The starting design is an antibody Fv modelled against a Peptidase S24/S26A/S26B/S26C domain-containing protein from Pseudomonas. All structures and outcomes here are computed; none is measured.

Target sequence: MSADALQLPVYRGASCGWPSPTTDYAEHPLSLDELVGISASSTFLARATGTSMTGAGIHSGDILVIDKALDAAPGNVVIAIVDGEFTVKRLVRDGHRCSLVAENPDTAPLVFGDGEEVAIWGVVKWTLHRHA

Starting design: VH: QVQLVQSGAEVKKPGSSVKVSCKASGGKLRLGRIHWVRQAPGQGLEWMGEIEILREIIDYNQRFKGRVTITADESTSTAYMELSSLRSEDTAVYYCARSKAGGVSKLLYIWGQGTLVTVSS VL: DIVMTQTPLSLSVTPGQPASISCRSSQSLLNSYGLNLLHWYLQKPGQSPQLLIYEASIRYSGVPDRFSGSGSGTDFTLKISRVEAEDVGVYYCMQSIQLPLTFGQGTKLEIK

Co-folded model of the target and the binder:
């Protein structure tokens, strides 16, 4: 009987802090597929390009895990359709207005009033960033 | 400036069906979510269901138990609600209303003018 | 289904005086992001409903500042600081935290 999903141990704390004195330091084993929910038909992967979201920890070349079935809320990083183009932005509330904000100081926000059209295709749940 | 314009009033017999249309202008149907809400004379508002083309969402209120069918034709920017097996208690004004696609709040921020459906015995 | 209960069901107010309408839900309307998914609509005589307040407290564009909303969780209030003749109609609260979307019974506001 073979396992189709790889499960890996998760250790408590990657810090210099004091560990628990119990014998069960490890958390429940984890499948990365289960953690990010890639088995759901609403889950999609996309590769980020550009620098507009570096303030949110999203860098060019990162893999985004996107859920098309989630409804977006203020604070979410979303995939939106603006002028026929897919774009990654943070949905924020500024008083009575919602806006799509880049997380990069060199990129101006897109501000929408209550009656303006914006389409959210999906919500970014995870960013997979590869270090060196 | 999205506007929703609905089809005209209808008089129907019990047991028949009615199909109400809701045409969106000033914006694309696919970028919003269309809800159907009815109001019997002198009564409150009752949500019937929703359709969102972009994310392929269609949801119905279980109270109608398969009598309601919601569809859309993107080429004409028109949503439809069909209510079958009509009864006298289905006499109501039927509204379409729009919320933004993908939003959590489902704010019904634009409403059509309403379509009176009278079911007479 | 989430039951939405409005009080009072009708209100007669002298012009210039305040009005207050309560809406209570059978379950919390506060979502995991801290948003209260409770909205207020006004249906003026012979018209379609129109959005007044969304997410409990935020006025929709073009709504006069005499309208305000407050509350959280299960108890919500719509206030009109100075009622005007154009405020006549039926006020509905609606929850959007779960399907089916449900409305309160309505509160009819009249001028006396």
């Amino acid at each position: 009987m073979s396992a189709d999903a790889l499960q890996l141990p998760v250790y408590r704390g990657a810090s210099c802090g004091w560990p628990s004195p119990t014998t069960d330091y490890a958390e429940h084993p984890l499948s990365l597929d289960e953690l990010v929910g890639i088995s759901a038909s609403s889950t999609f992967l996309a590769r980020a390009t550009g620098t507009s979201m570096t303030g949110a920890g999203i860098h060019s070349g990162d893999i985004l895990v996107i859920d098309k079935a989630l409804d977006a809320a203020p604070g979410n990083v979303v995939i939106a359709i603006v002028d026929g183009e897919f774009t990654v932005k943070r949905l924020v509330r500024d008083g009575h207005r919602c806006s799509l904000v880049a997380e990069n100081p060199d990129t101006a926000p897109l501000v929408f009033g209550d009656g303006e059209e914006v389409a959210i295709w999906g919500v970014v749940k995870w960013t997979l960033h590869r270090h060196a | 400036q999205v506007q929703l314009v609905q089809s005209g009033a209808e008089v129907k017999k019990p047991g028949s069906s009615v199909k109400v249309s809701c045409k969106a202008s000033g914006g694309k149907l696919r970028l919003g979510r269309i809800h159907w809400v009815r109001q019997a004379p002198g009564q409150g508002l009752e949500w019937m269901g929703e359709i969102e083309i972009l994310r392929e969402i269609i949801d119905y209120n279980q109270r109608f138990k398969g009598r309601v069918t919601i569809t859309a034709d993107e080429s004409t920017s028109t949503a439809y609600m069909e209510l079958s097996s009509l009864r006298s208690e289905d006499t109501a004004v039927y509204y379409c209303a729009r919320s933004k696609a993908g939003g959590v709040s489902k704010l019904l921020y634009i409403w059509g003018q309403g379509t009176l459906v009278t079911v007479s015995s | 289904d989430i039951v939405m209960t409005q009080t009072p069901l009708s209100l007669s107010v002298t012009p210039g005086q305040p009005a207050s309408i309560s809406c209570r839900s059978s379950q919390s309307l506060l979502n995991s992001y801290g948003l209260n998914l409770l909205h207020w609509y006004l249906q003026k005589p012979g018209q379609s409903p129109q959005l007044l307040i969304y997410e409990a407290s935020i006025r929709y564009s073009g709504v006069p500042d005499r309208f305000s909303g407050s509350g959280s969780g299960t108890d919500f209030t719509l206030k009109i600081s100075r009622v005007e003749a154009e405020d006549v109609g039926v006020y509905y609260c609606m929850q959007s935290i779960q399907l089916p979307l449900t409305f309160g019974q309505g509160t009819k506001l009249e001028i006396k």

Residues are numbered sequentially along each chain. Heavy R33 and R55 form salt bridges with target D71, and heavy L54 rests on target I81 and A119. CDR-H3 reaches both the target loop around A72 and the acidic loop containing D114 and E117. The light chain also meets that acidic loop, along with target A73, N76, R93 and H96. Each variant is compared with the baseline, the best design so far, and its substitutions carry forward only if it ranks higher.

## Variant 1

Problem: Heavy R98, in CDR-H3, forms a salt bridge with target E117. With heavy R98→A, does the binder hold onto the target any differently?

Solution: Yes, it is predicted to lose some hold. No reliable pose emerges. Alanine cannot pair with the glutamate, which likely explains the decline.

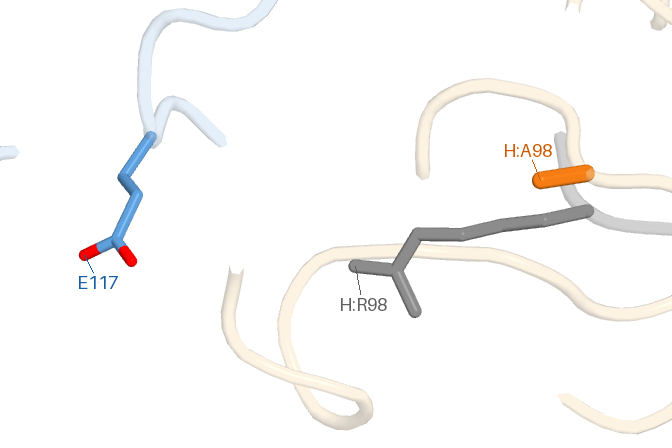
Heavy R98→A beside target E117, with the old side chain gray, the new one orange and target residues blue. Throughout, dashed lines are the polar contacts of just the one model drawn; a bond that most other predictions lack is treated as absent in the text.

## Variant 2

Problem: Heavy V104 lies against target D71, A72 and A73, while light Y54 and S61 hydrogen-bond to target H96 and D114, respectively. Where does heavy V104→L/light Y54→L/light S61→N land relative to the baseline?

Solution: Below it in the prediction, with an uncertain pose. Losing the tyrosine's hydrogen bond may matter, but the three effects cannot be separated.

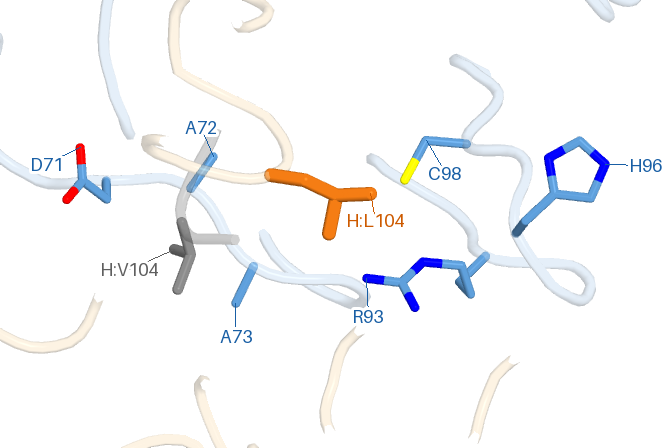
Heavy V104→L near target D71, A72, A73 and R93.

## Variant 3

Problem: Light Y60, in CDR-L2, rests against target D114. Does light Y60→F disrupt association with the target?

Solution: No, predicted association improves, and this becomes the baseline. The ring now touches target G115 as well as D114. Light Y54 also settles against D114, and light S61 trades packing there for another hydrogen bond. Removing the hydroxyl may let the acidic loop sit more snugly.

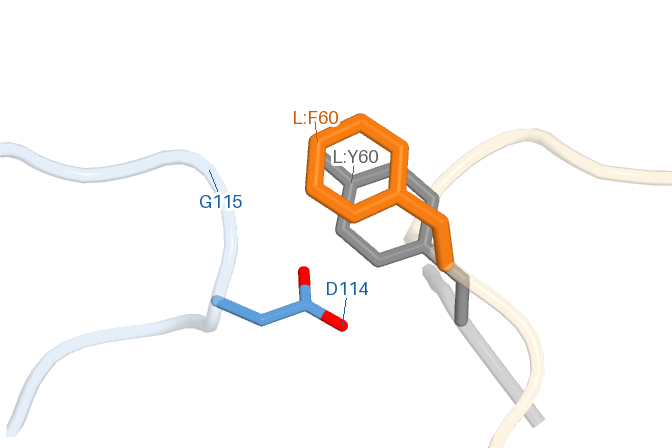
Light Y60→F beside target D114 and G115.

## Variant 4

Problem: Light F60 covers target D114 and G115. If we swap in light F60→R, does the binder's hold change?

Solution: Yes, the predicted hold is far weaker, with no dependable pose. Despite the nearby aspartate, a flat ring seems to suit this spot better than a flexible positive side chain.

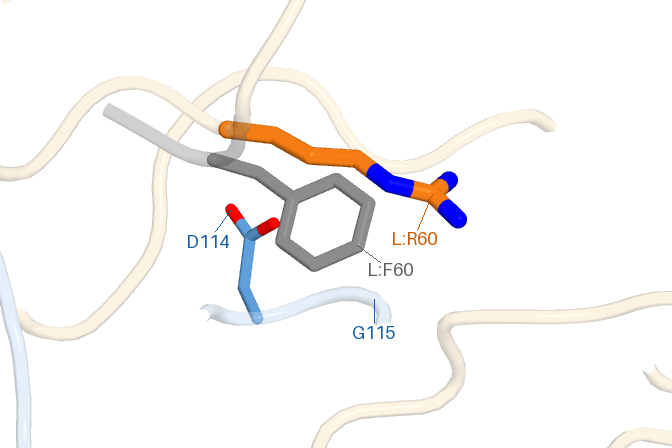
Light F60→R beside target D114 and G115.

## Variant 5

Problem: Heavy L31 and A101 touch target A119. Heavy A101 also hydrogen-bonds to the target backbone at I120, as heavy K100 does at D114 and E116. Where does heavy L31→N/K100→S/A101→T land?

Solution: Far below the baseline in predicted binding. The binder cannot be placed reliably. Lost hydrophobic contact or lost lysine reach could contribute, but neither is tested alone here.

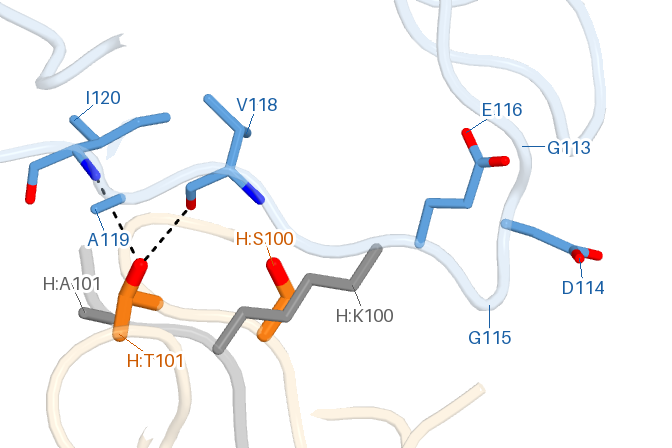
Heavy K100→S/A101→T near target D114, E116, A119 and I120.

## Variant 6

Problem: Heavy R98 pairs with target E117, which heavy I110 only grazes, and the light R59 backbone bonds to target H96. Does heavy R98→Y/heavy I110→M/light R59→S disrupt association?

Solution: Yes, modelled association is severely disrupted, leaving no clear pose. Given variant 1, the missing salt bridge is a likely contributor.

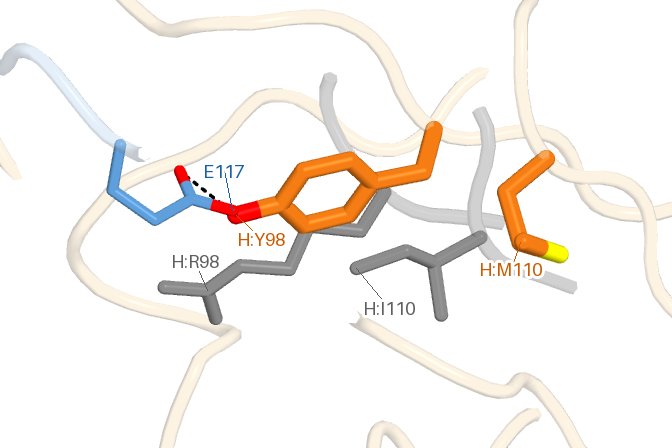
Heavy R98→Y/I110→M beside target E117.

## Variant 7

Problem: Heavy V104, in CDR-H3, lies along target D71 to A73, with a backbone hydrogen bond to A72. Does heavy V104→I change the binder's hold?

Solution: Not really; the prediction is about the same, so valine stays. Isoleucine makes the same contacts, and its extra carbon apparently adds little.

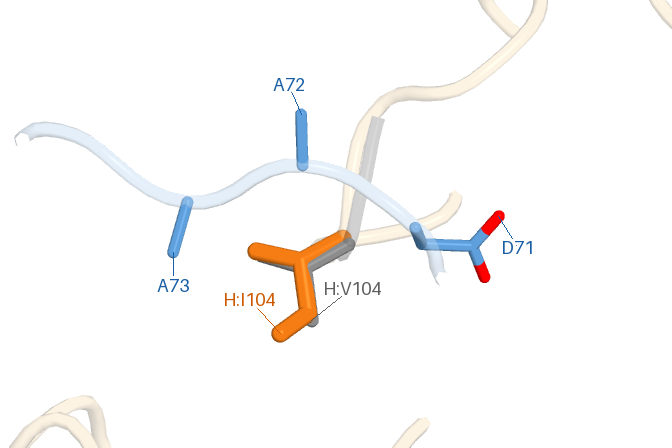
Heavy V104→I beside target D71, A72 and A73.

## Variant 8

Problem: Heavy R33 pairs with target D71, heavy L54 contacts target I81 and W121, and light F60 meets target D114 and G115. Where does heavy R33→N/heavy L54→Y/light F60→V rank?

Solution: Its computed rank is far below the baseline, and its pose is unresolved. A charge is removed, a packed side chain enlarged and a ring lost all at once, so the cause stays open.

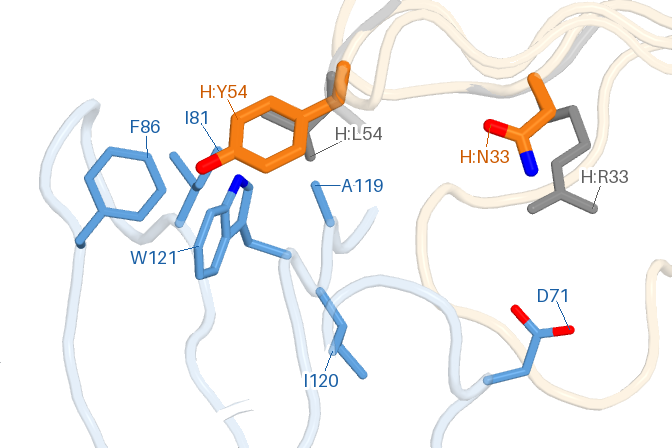
Heavy R33→N/L54→Y laid onto the baseline pose, near target D71, I81 and W121.

## Variant 9

Problem: Heavy V104 offers nonpolar packing and a backbone bond at target A72. Does heavy V104→N disrupt association?

Solution: No, predicted association is essentially unaffected, and the baseline stands. Asparagine only brushes target D71 and R93. Heavy R33 loses its salt bridge and heavy V2 its contact with target E117, but heavy S105 gains hydrogen bonds to target D71, which may compensate.

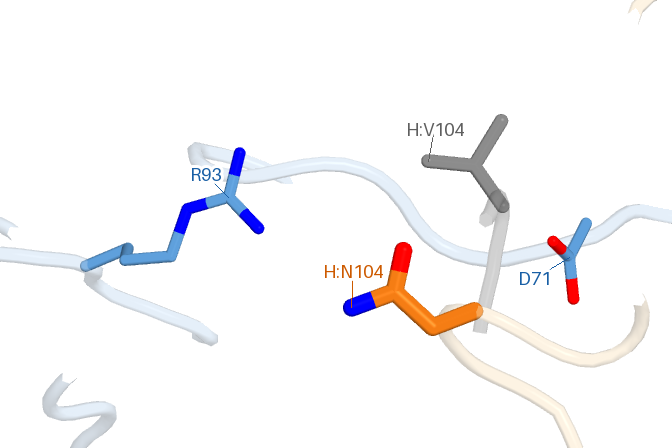
Heavy V104→N near target D71 and R93, with the old binder laid onto the new pose.

## Variant 10

Problem: In CDR-H3, heavy K100 bonds to the target backbone at D114 and E116, heavy A101 meets target A119 and I120, and heavy G103 skims target D71 and A72. Does heavy K100→S/A101→T/G103→L alter the hold?

Solution: Yes, the binder is expected to hold on better, and all three substitutions enter the baseline. Leucine packs against target V118 and I120, and threonine hydrogen-bonds to their backbones. Serine makes only faint contact, and heavy V2 leaves target E117. Variant 5 shared the serine and threonine, which suggests that the new leucine helps, that heavy N31 hurt there, or both.

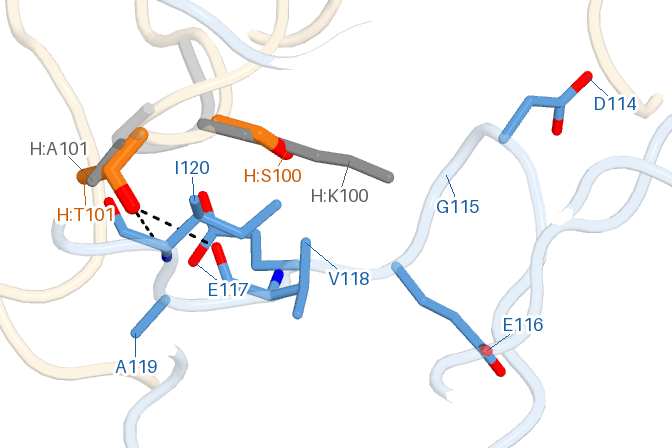
Heavy K100→S/A101→T near target E116, V118 and I120.

## Variant 11

Problem: Heavy L31 grazes target E117 to A119, heavy R33 pairs with target D71, and heavy G102 shares a backbone hydrogen bond with target A72. Where does heavy L31→W/R33→K/G102→V land?

Solution: Far below the baseline, by prediction, with no trustworthy pose. A branched residue in place of glycine may strain CDR-H3, though either CDR-H1 substitution could also contribute.

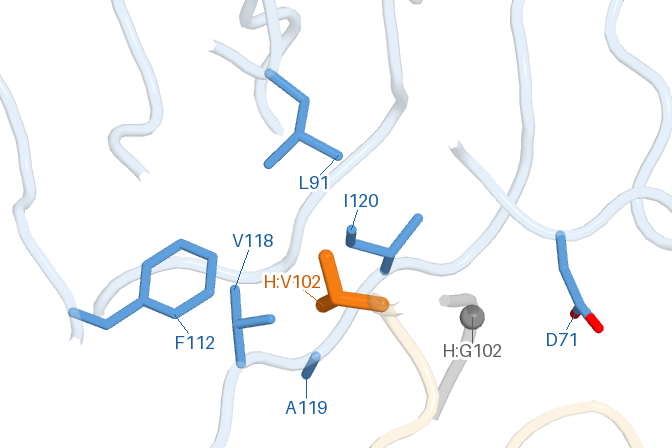
Heavy G102→V laid onto the baseline pose, near target D71, L91, V118 and I120.

## Variant 12

Problem: Heavy G102 meets target A72 backbone to backbone. Does heavy G102→R alone disrupt association?

Solution: Yes, predicted association suffers greatly. Arginine finds no lasting contact, the bond to target A72 disappears, and heavy T101 loses its bonds to target V118 and I120. The long, charged side chain probably displaces the loop.

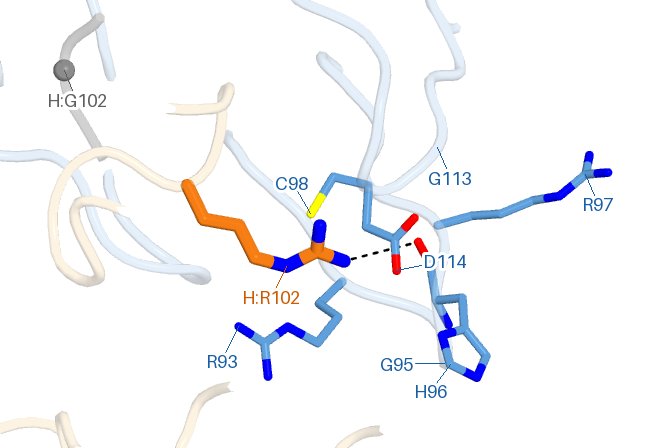
Heavy G102→R near target R93, H96 and D114, with the old binder laid onto the new pose.

## Variant 13

Problem: Heavy G102 bonds to target A72 without needing a side chain. With heavy G102→F, does the binder hold on differently?

Solution: Yes, its modelled hold weakens. The ring reaches target L91, C98, F112, V118 and I120, but the backbone bond is gone and heavy L103 loses contact with target I120. The added packing apparently cannot make up for the loop geometry that glycine allows.

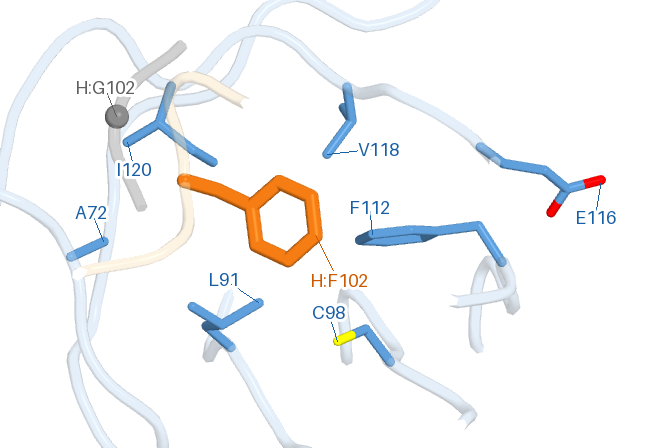
Heavy G102→F among target A72, L91, F112, V118 and I120.

## Variant 14

Problem: Heavy R98 both lies against target E117 and pairs with its charge. Where does heavy R98→G stand relative to the baseline?

Solution: Far below it in the computed ranking, without a settled pose. As with alanine, the salt bridge is impossible, and glycine may also loosen the base of CDR-H3.

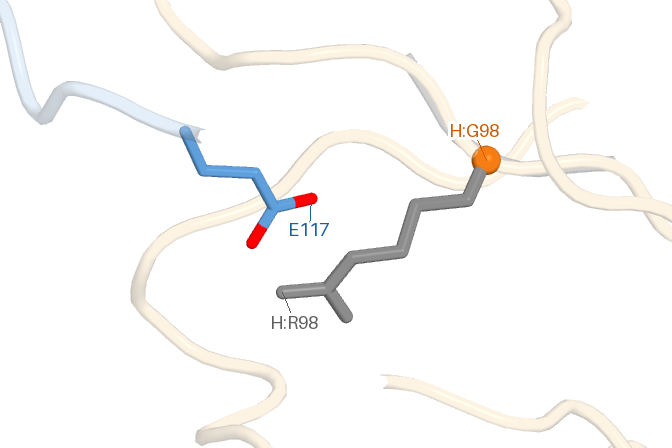
Heavy R98→G laid onto the baseline pose, beside target E117.

## Variant 15

Problem: Heavy S100 makes only glancing contact with target E116 to V118. Does heavy S100→K disrupt association?

Solution: No, association is predicted to strengthen, and lysine rejoins the baseline. It hydrogen-bonds to the target backbone at G113, D114 and E116 and leans on target V118, while several other contacts shift. Its length and charge likely suit the loop's carbonyl oxygens, implying that variant 10 advanced despite its serine.

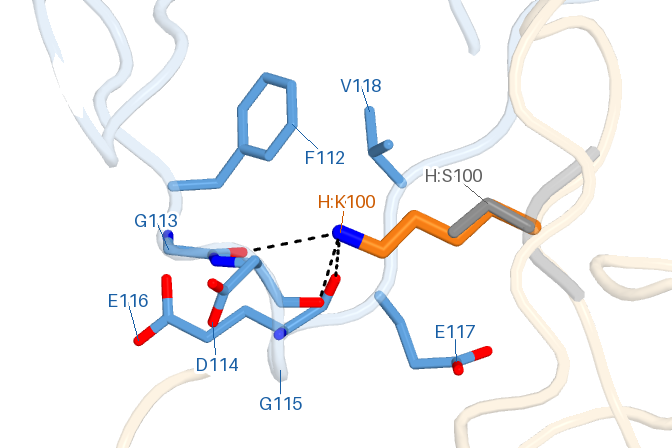
Heavy S100→K beside target G113, D114, E116 and V118.

## Variant 16

Problem: Heavy L31 rests on target A119, heavy R33 now just brushes target D71, and heavy L103 loosely touches target D71, A72, L91, V118 and I120. Does heavy L31→Y/R33→T/L103→F change the hold?

Solution: Yes, the predicted hold is better, making this the baseline. Phenylalanine nestles against target L91, F112, V118 and I120, tyrosine spans target I81 and A119, and threonine has no steady partner. Heavy R55 gains contacts with target K68, while heavy K100 loses its bond to target G113. Fuller hydrophobic packing plausibly explains the gain, though no single substitution can be credited.

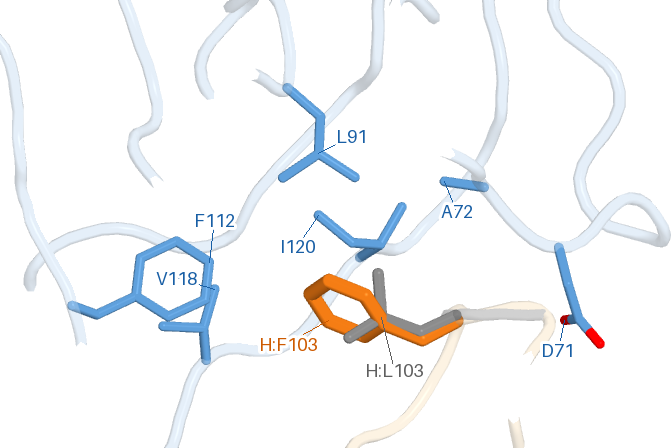
Heavy L103→F among target L91, F112, V118 and I120.

## Variant 17

Problem: Heavy K100 touches target F112 and bonds to the target backbone at D114 and E116. Where does heavy K100→R land?

Solution: On par with the baseline in the prediction, so lysine stays. Arginine keeps those contacts, adding packing at target D114 and a bond to target G113. Either long, positive side chain seems sufficient.

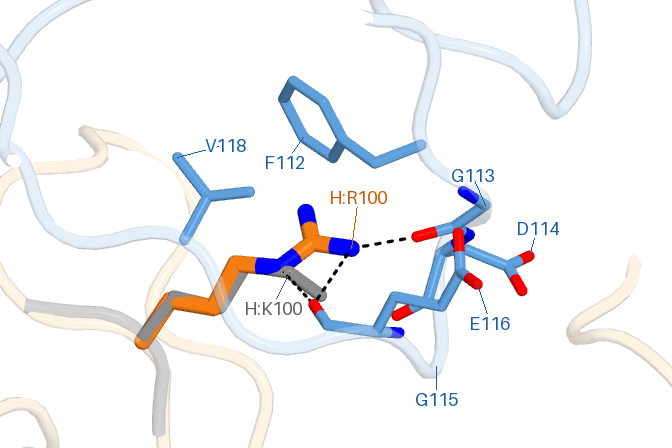
Heavy K100→R beside target F112, G113, D114 and E116.

## What the target wants

The best design is variant 16, which carries heavy L31→Y/R33→T/A101→T/G103→F and light Y60→F relative to the start. Its predicted binding is far better than the start's, and its interface is modelled with confidence.

Final design: VH: QVQLVQSGAEVKKPGSSVKVSCKASGGKLRYGTIHWVRQAPGQGLEWMGEIEILREIIDYNQRFKGRVTITADESTSTAYMELSSLRSEDTAVYYCARSKTGFVSKLLYIWGQGTLVTVSS VL: DIVMTQTPLSLSVTPGQPASISCRSSQSLLNSYGLNLLHWYLQKPGQSPQLLIYEASIRFSGVPDRFSGSGSGTDFTLKISRVEAEDVGVYYCMQSIQLPLTFGQGTKLEIK

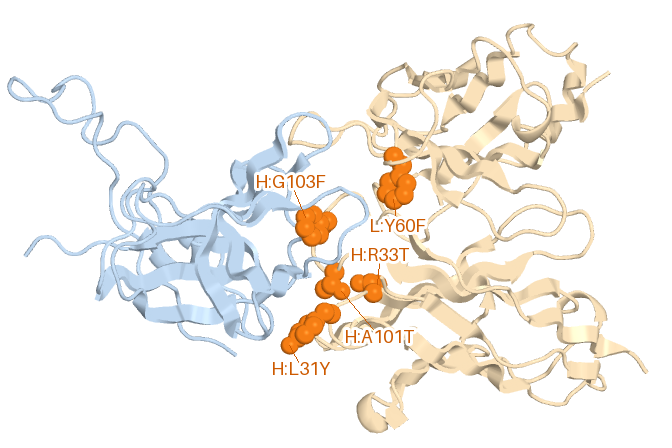
The final complex, with the target pale blue, the binder pale orange and side chains that differ from the start as orange spheres.

Along the target's acidic loop, the predictions favor arginine at heavy 98 to pair with E117, lysine or arginine at heavy 100 to reach the backbone, and phenylalanine at light 60 over D114 and G115. They also favor a large hydrophobic residue at heavy 103 against target L91, F112, V118 and I120, and tyrosine at heavy 31 over target I81 and A119, although both arrived with other substitutions. Heavy L54 supplies nonpolar packing and heavy R55 a salt bridge to target D71, but neither is varied alone.

Heavy 102 does best as glycine, bonded to the target A72 backbone, whereas heavy 104 tolerates valine, isoleucine or asparagine. The predictions argue against removing heavy R98, adding bulk at heavy 102, or placing arginine at light 60 simply because an acidic residue is nearby.